**Biochemist:** Our target is a leucine-rich repeat protein from Streptomyces, possibly just one domain of it, and the binder is a 69-residue helical minibinder.
Target sequence: MLRRVAARFPGLPAELAATLAQDDDEEVRILLACHHPLAPPQLLLDVFVTRPAHRPHLLTLPAFPRTGWAHLVGHPDTDVRALAAADPTLAEAPVEDPDESVCRAAAANPSLTPEALDALLADSRTAEGAAANPSLPVPRMHALLDRCLNDSAT
Starting binder: MRRLLYAVLLNLFRADDDDADPVIVAYAMLRHFFGDNAAFDAEYEELAREAIARDPDLRRRVERFLRRR

Predicted structure:
């Protein structure tokens, strides 16, 4: 089908991409989400929520939005909650979520303060997320690295 | 402990190299260390190859960074 071929073209003009994002054929919408740099953010979210098999691929896309999902922080699917937990616009990152992957994602939320990150680094459930957090100050990153390397050198 | 070590290494690499996309760097490093893991599918391998192809120095920079540590 020609529309499915067009949906895979990253050079497709934005007006046509917007039209294909509303196509009746779900496969056209999924192909557009996976391949087009101008795929609408709502489409990327919709495919993430409804198509678990595509989640790893979507997360590698440079265009995949990391904000606008805060309303999903209560979602029953743990992958969806983890996406929302890392949204920097979220008022409170759910660092105490019972699911380990969700609280790890919450600890990586860029809006967390360095003081909060110190506490999260001390907790084994959140330490990995806090270590990955872009707001962790570089001197703290070096100190943590040195501790990790000293522990492994025994 | 190994996961904590890799998390902070990726974070430092991202902080040191503003040109690299942190998601692509993290994915390439995971492929480097866990690429023989049968859990990765062909689509993940293709994405890792595309990330490395986008930045032809990426593998060398990652390997050099890891050797220093």
């Amino acid at each position: 089908m020609l529309r499915r071929v067009a949906a895979r073209f990253p050079g497709l003009p934005a007006e046509l991409a917007a039209t294909l994002a509303q196509d009746d054929d779900e496969e056209v919408r999924i192909l557009l989400a996976c391949h087009h740099p101008l795929a609408p953010p709502q489409l990327l979210l919709d495919v993430f929520v409804t198509r678990p098999a595509h989640r790893p691929h979507l997360l590698t896309l440079p265009a995949f939005p990391r904000t606008g999902w805060a309303h999903l922080v209560g979602h029953p699917d743990t992958d969806v909650r983890a996406l929302a937990a890392a949204d920097p616009t979220l008022a409170e990152a759910p660092v105490e979520d019972p699911d380990e992957s969700v609280c790890r994602a919450a600890a990586a939320n860029p809006s967390l303060t360095p003081e909060a990150l110190d506490a999260l680094l001390a907790d084994s459930r959140t330490a990995e997320g806090a270590a990955a957090n872009p707001s962790l100050p570089v001197p703290r990153m070096h100190a943590l690295l040195d501790r990790c390397l000293n522990d492994s050198a025994t | 402990m190994r996961r904590l070590l890799y998390a902070v290494l990726l974070n430092l690499f991202r902080a040191d190299d503003d040109d690299a996309d942190p998601v692509i760097v993290a994915y390439a490093m995971l492929r480097h260390f866990f690429g023989d893991n049968a859990a990765f599918d062909a689509e993940y391998e293709e994405l890792a190859r595309e990330a490395i192809a986008r930045d032809p120095d990426l593998r060398r920079r990652v390997e050099r960074f890891l050797r220093r540590r």
How does the starting design sit?

**Structural biologist:** Mostly on its first helix. Binder residues L4, L5, V8, L9 and L12 lie against a greasy patch made by the target's M141, L144, L145, C148 and L149. Beside them, R3 forms a salt bridge with the target's E128, and N11's side chain hydrogen-bonds to the backbone of the target's A131 and N133. Farther along, L47 touches the target's T60. Keep in mind that every structure and every verdict on binding here comes from a prediction model scoring the interface, not from an experiment.

**Biochemist:** Trial 1 combines three mutations: L to D at position 4, L to E at position 12 and Y to G at position 27. L4 sits against the target's A127, L144 and C148, L12 against its M141, H142 and L145, and Y27 has no lasting contact. Quick sanity check: gain, loss, or wash?

**Structural biologist:** A predicted loss, so the starting design remains the incumbent. The model can't place any of the three new side chains reliably. Acids are probably a poor match for that greasy patch, but the trial can't divide the blame among the three.

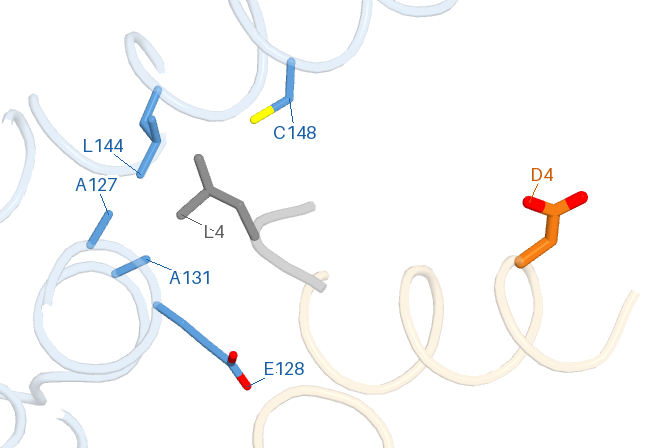
Trial 1, L to D at position 4, with the old side chain in gray, the new one in orange and the target's A127, E128, A131, L144 and C148 in blue. Here and below, any dashes link polar atoms that lie close in one sampled model; some don't hold up in repeat predictions, and the text doesn't count them.

**Biochemist:** Trial 2 is H to N at position 32, on the second helix, where H32 has no steady partner. Is this a worse binder than the incumbent?

**Structural biologist:** No, it's predicted to bind better, and it becomes the incumbent. N32 makes only light contact with the target, around R104, A105 and E128. The whole pose also shifts, bringing A26 onto the target's T60 and L30 onto its P56 and L59. That extra contact may explain the gain better than the asparagine's own touches do.

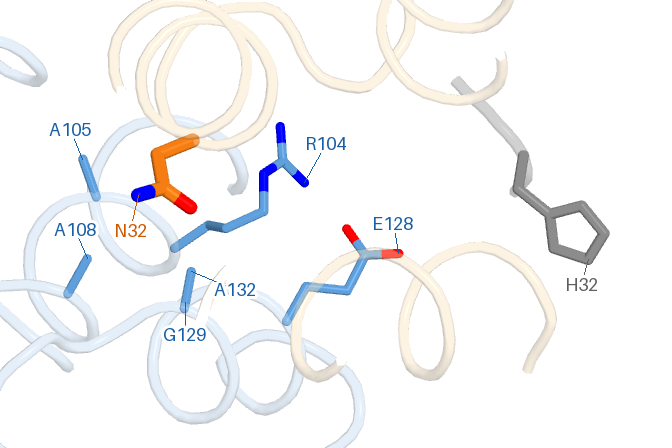
Trial 2, H to N at position 32, with the target's R104, A105, A108, E128, G129 and A132.

**Biochemist:** Next door, trial 3 is F to H at position 33. F33 packs against the target's L59, A82, L83, A86 and A105. What's the binding outcome?

**Structural biologist:** No meaningful shift is predicted, and the incumbent stays. H33 still covers L59, A82 and L83, and its side chain adds a hydrogen bond to the backbone of the target's D79. That polar contact may offset the contacts lost at A86 and A105.

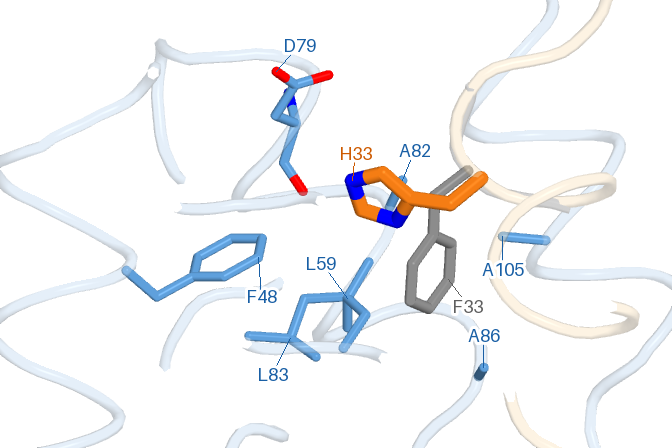
Trial 3, F to H at position 33, with the target's F48, L59, D79, A82, L83, A86 and A105.

**Biochemist:** Trial 4 is V to R at position 25, where the valine just grazes the target's R66. Does that reduce binding?

**Structural biologist:** No, the model expects it to increase, so R25 is carried forward. It's an odd one, because R25 now lies along R66, and two positive charges should repel. Elsewhere, the binder's R61 picks up contacts with the target's H142 and L145. The contacts at position 25 don't account for the gain.

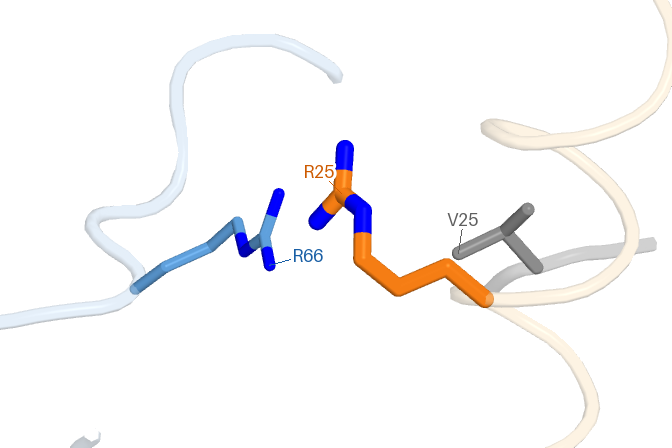
Trial 4, V to R at position 25, with the target's R66.

**Biochemist:** Trial 5 is A to Y at position 15, on the first helix. A15 only brushes the target's V138. Gain, loss, or wash?

**Structural biologist:** Loss, by prediction, and the incumbent stands. Yet Y15 packs on V138 and M141 and hydrogen-bonds to the backbone of P134. On paper that's more contact, so the contact list doesn't explain the result.

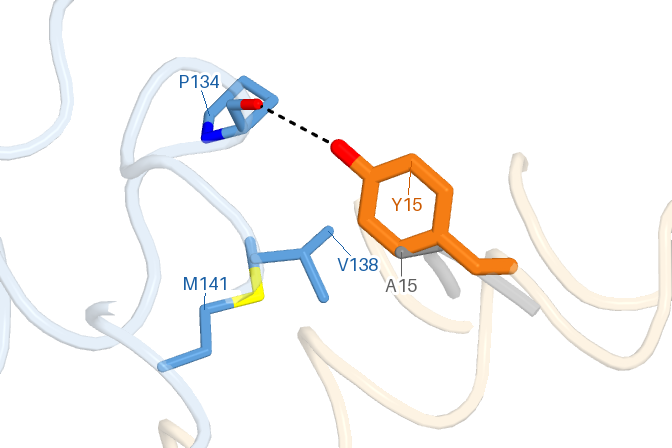
Trial 5, A to Y at position 15, with the target's P134, V138 and M141.

**Biochemist:** Trial 6 is L to F at position 12. In the incumbent, L12 rests on the target's M141 and H142. Is the new binder worse?

**Structural biologist:** Yes, it's predicted to bind worse, and L12 stays. F12 keeps both contacts and reaches L145, but the binder's L9 loses its own hold on L145. The bulkier ring may be displacing its neighbor.

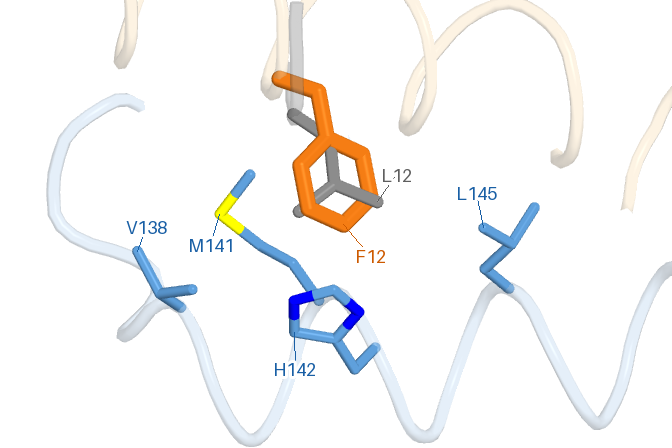
Trial 6, L to F at position 12, with the target's V138, M141, H142 and L145.

**Biochemist:** Then trial 7 puts the phenylalanine at position 9 instead, L to F, where L9 packs on the target's L145. What's the outcome?

**Structural biologist:** A predicted reduction, so the incumbent keeps L9. F9 has only a faint touch on L145. The larger, flat ring probably fits this spot less well than leucine.

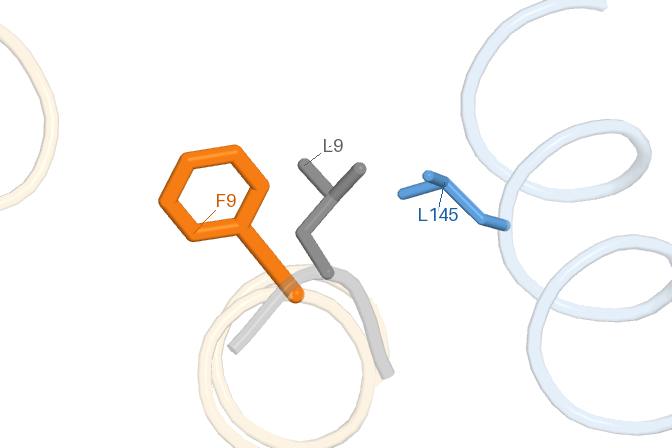
Trial 7, L to F at position 9, with the target's L145.

**Biochemist:** Trial 8 is N to Y at position 11. N11 has those hydrogen bonds to the backbone of A131 and N133, and it packs on the target's A132 and M141. Does the mutation reduce binding?

**Structural biologist:** Yes, and by a large margin in the predictions. The incumbent stays. Y11 has no dependable placement, and none of N11's contacts is replaced. Tyrosine is much bigger and lacks the amide group, so it's likely a poor substitute here.

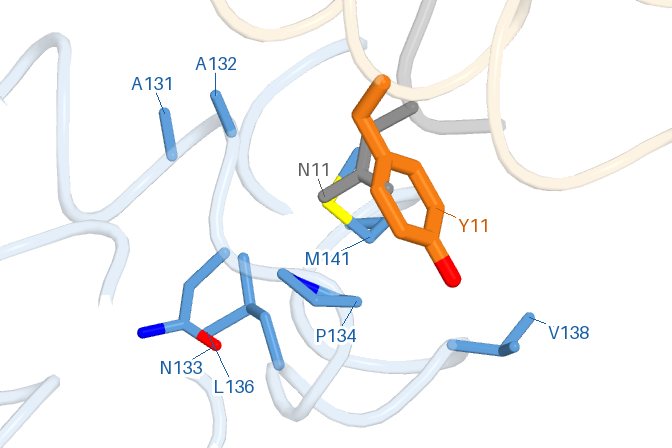
Trial 8, N to Y at position 11, with the target's A131, A132, N133, P134, L136, V138 and M141.

**Biochemist:** Trial 9 has three mutations: A to L at position 7, N to H at position 32 and F to K at position 33. A7 lightly touches the target's E128, A131 and A132. N32 now hydrogen-bonds to R104, and F33 packs on F48, L59, D79, A82 and L83. Gain, loss, or wash?

**Structural biologist:** A predicted loss, with no change of incumbent. L7 packs on E128, H32 has no steady contact, and K33 only skims T78, D79 and S101. The pose moves too, and L4 loses L144. A charged lysine probably covers a greasy surface poorly, but the three effects can't be separated.

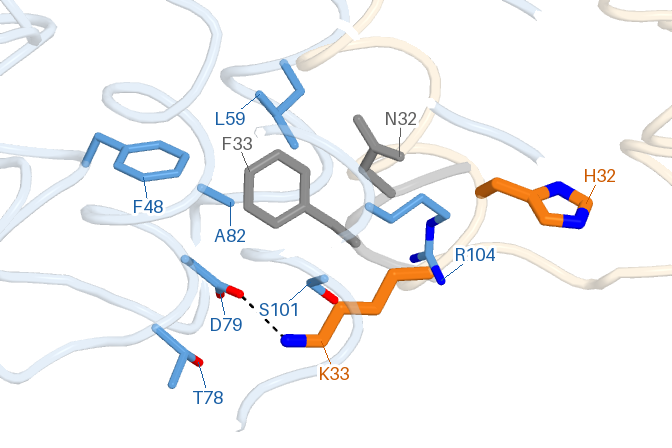
Trial 9, F to K at position 33 and N to H at position 32, with the target's F48, L59, T78, D79, A82, S101 and R104.

**Biochemist:** Trial 10 is R to K at position 61, on the last helix. R61 forms a salt bridge with the target's D146, hydrogen-bonds to H142 and packs on L145. Is the lysine version worse?

**Structural biologist:** Yes, it's predicted to be worse, and R61 stays. K61 ends up against L149, without the salt bridge or the hydrogen bonds. Keeping the positive charge evidently isn't enough, perhaps because lysine has fewer groups to bond with.

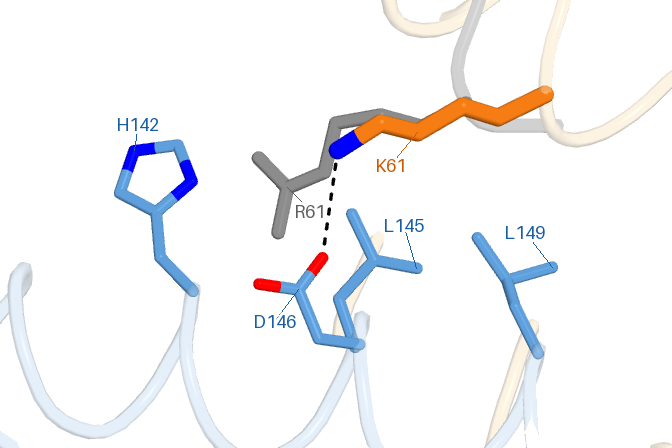
Trial 10, R to K at position 61, with the target's H142, L145, D146 and L149.

**Biochemist:** Trial 11 is M to Y at position 1. M1 is in a loose end, just touching the target's D151 and S152. What's the outcome?

**Structural biologist:** A reduction, the model says, so the incumbent holds. Y1 has no steady contact at all. The methionine's touch was so light that its loss is only a partial explanation.

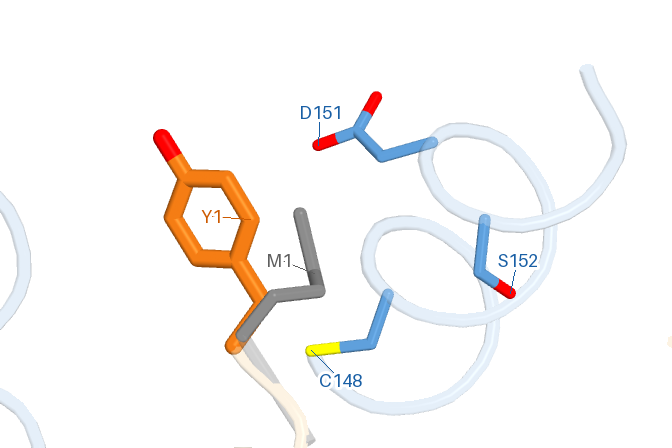
Trial 11, M to Y at position 1, with the target's C148, D151 and S152.

**Biochemist:** Trial 12 returns to position 33 with F to I. F33 still packs on F48, L59, D79, A82 and L83 of the target. Does this reduce binding?

**Structural biologist:** No, it's predicted to increase it, and I33 joins the incumbent. I33 gives up F48 and L59 but keeps D79, A82 and L83, and its backbone gains a hydrogen bond to S101. Nearby, M29 reaches the target's A86, and F34 reaches its R55 and L59. The smaller side chain may let these neighbors settle closer.

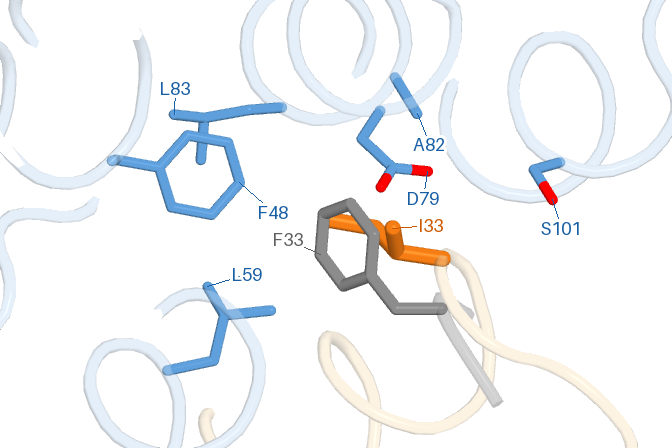
Trial 12, F to I at position 33, with the target's F48, L59, D79, A82, L83 and S101.

**Biochemist:** Trial 13 is L to I at position 12, with L12 on the target's M141, H142 and L145. Gain, loss, or wash?

**Structural biologist:** A wash, as predicted, so L12 remains. I12 touches the same three residues, which makes sense for two greasy side chains of equal size.

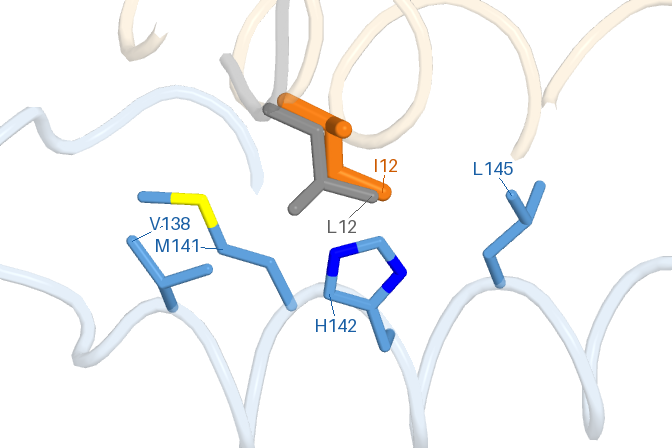
Trial 13, L to I at position 12, with the target's V138, M141, H142 and L145.

**Biochemist:** Trial 14 changes three second-helix residues: A to R at position 26, A to V at position 28 and M to L at position 29. A26 grazes the target's L59, A28 grazes its A132, and M29 packs on L59 and A86. Is the result a worse binder?

**Structural biologist:** No, the prediction is better binding, and all three are carried forward. R26 packs on L59 and T60 despite lying near R66, V28 packs on A132, and L29 packs on L59 and W69. N37 also now meets the target's P56. Fuller greasy contact is a plausible reason, but no single mutation can claim the credit.

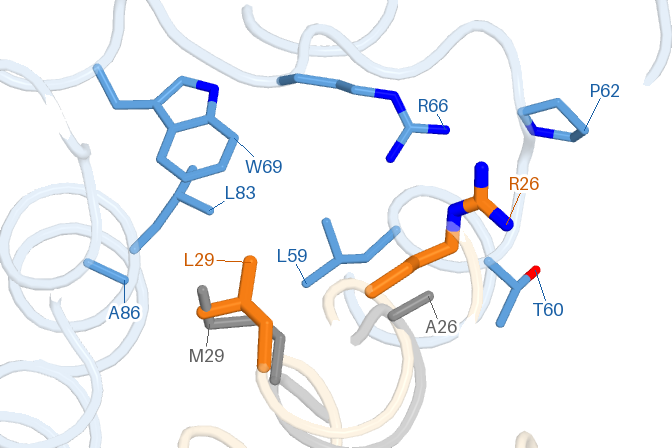
Trial 14, M to L at position 29 and A to R at position 26, with the target's L59, T60, P62, R66, W69, L83 and A86.

**Biochemist:** Trial 15 combines V to I at position 8, L to I at position 12 and G to P at position 35. V8 packs on the target's M141, L144 and L145, L12 on its M141 and H142, and G35 brushes its R104. What's the outcome?

**Structural biologist:** A predicted reduction, leaving the incumbent as it was. I8 trades M141 for C148, I12 adds L145, and P35 packs on R104. Meanwhile L29 loses both L59 and W69, and L30 loses P56, which may be the cost. I12 alone was neutral earlier, so suspicion falls on the other two, without proof.

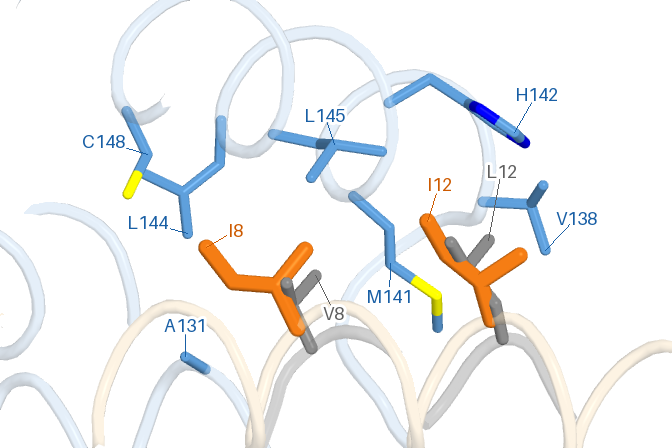
Trial 15, V to I at position 8 and L to I at position 12, with the target's A131, V138, M141, H142, L144, L145 and C148.

**Biochemist:** Trial 16 is N to D at position 37, a loop residue packed on the target's P56. Does it reduce binding?

**Structural biologist:** Yes, according to the model, so N37 stays. D37 has no steady contact, L30 loses T60, and F34 loses F48. A negative charge is probably less at home against a proline than a neutral amide is.

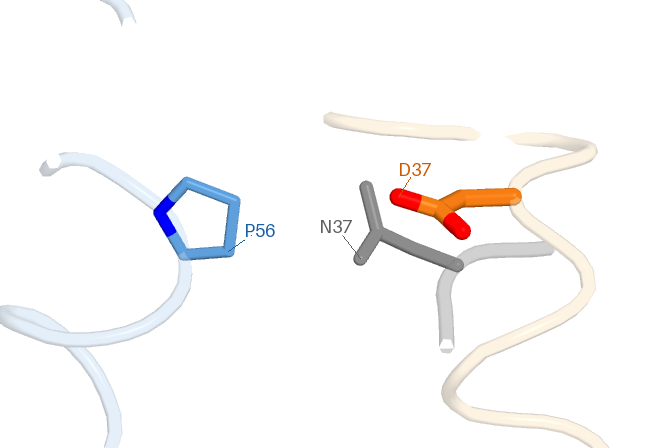
Trial 16, N to D at position 37, with the target's P56.

**Biochemist:** So that was the last one. Which design comes out on top?

**Structural biologist:** The one from trial 14, which is predicted to bind far better than the start. It carries N32, R25, I33, R26, V28 and L29.
Final binder: MRRLLYAVLLNLFRADDDDADPVIRRYVLLRNIFGDNAAFDAEYEELAREAIARDPDLRRRVERFLRRR

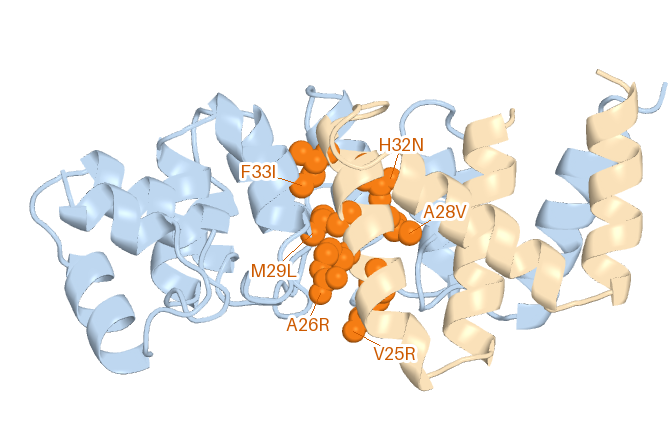
The whole final complex, with the target in pale blue, the binder in pale orange and the side chains that differ from the start as orange spheres.

**Biochemist:** And what does this target want from a binder?

**Structural biologist:** The predictions favor two greasy contact areas with polar anchors around them. On the first helix, L4, L5, V8, L9 and L12 cover the target's patch from M141 to L149. Leucine is favored over phenylalanine at 9 and 12, while isoleucine is an even swap at 12. Acids at 4 and 12 came out worse, though only as part of a group.

On the second helix, L29, L30, I33 and F34 cover the area around P56, L59 and L83. Position 33 favors isoleucine, with phenylalanine and histidine level behind it. Lysine there fared worse, but in mixed company.

For the anchors, keep N11, whose replacement by tyrosine was the costliest single mutation, and R61, which lysine doesn't replace. Asparagine is favored over histidine at 32 and over aspartate at 37. Arginine at 25 is favored for reasons the contacts don't reveal, and arginine at 26 is backed only as part of a trio.

What to avoid is acid against the greasy surfaces, and bulky rings on the first helix: at 9, 11, 12 and 15, every aromatic tried was predicted to be worse, even where it added contacts.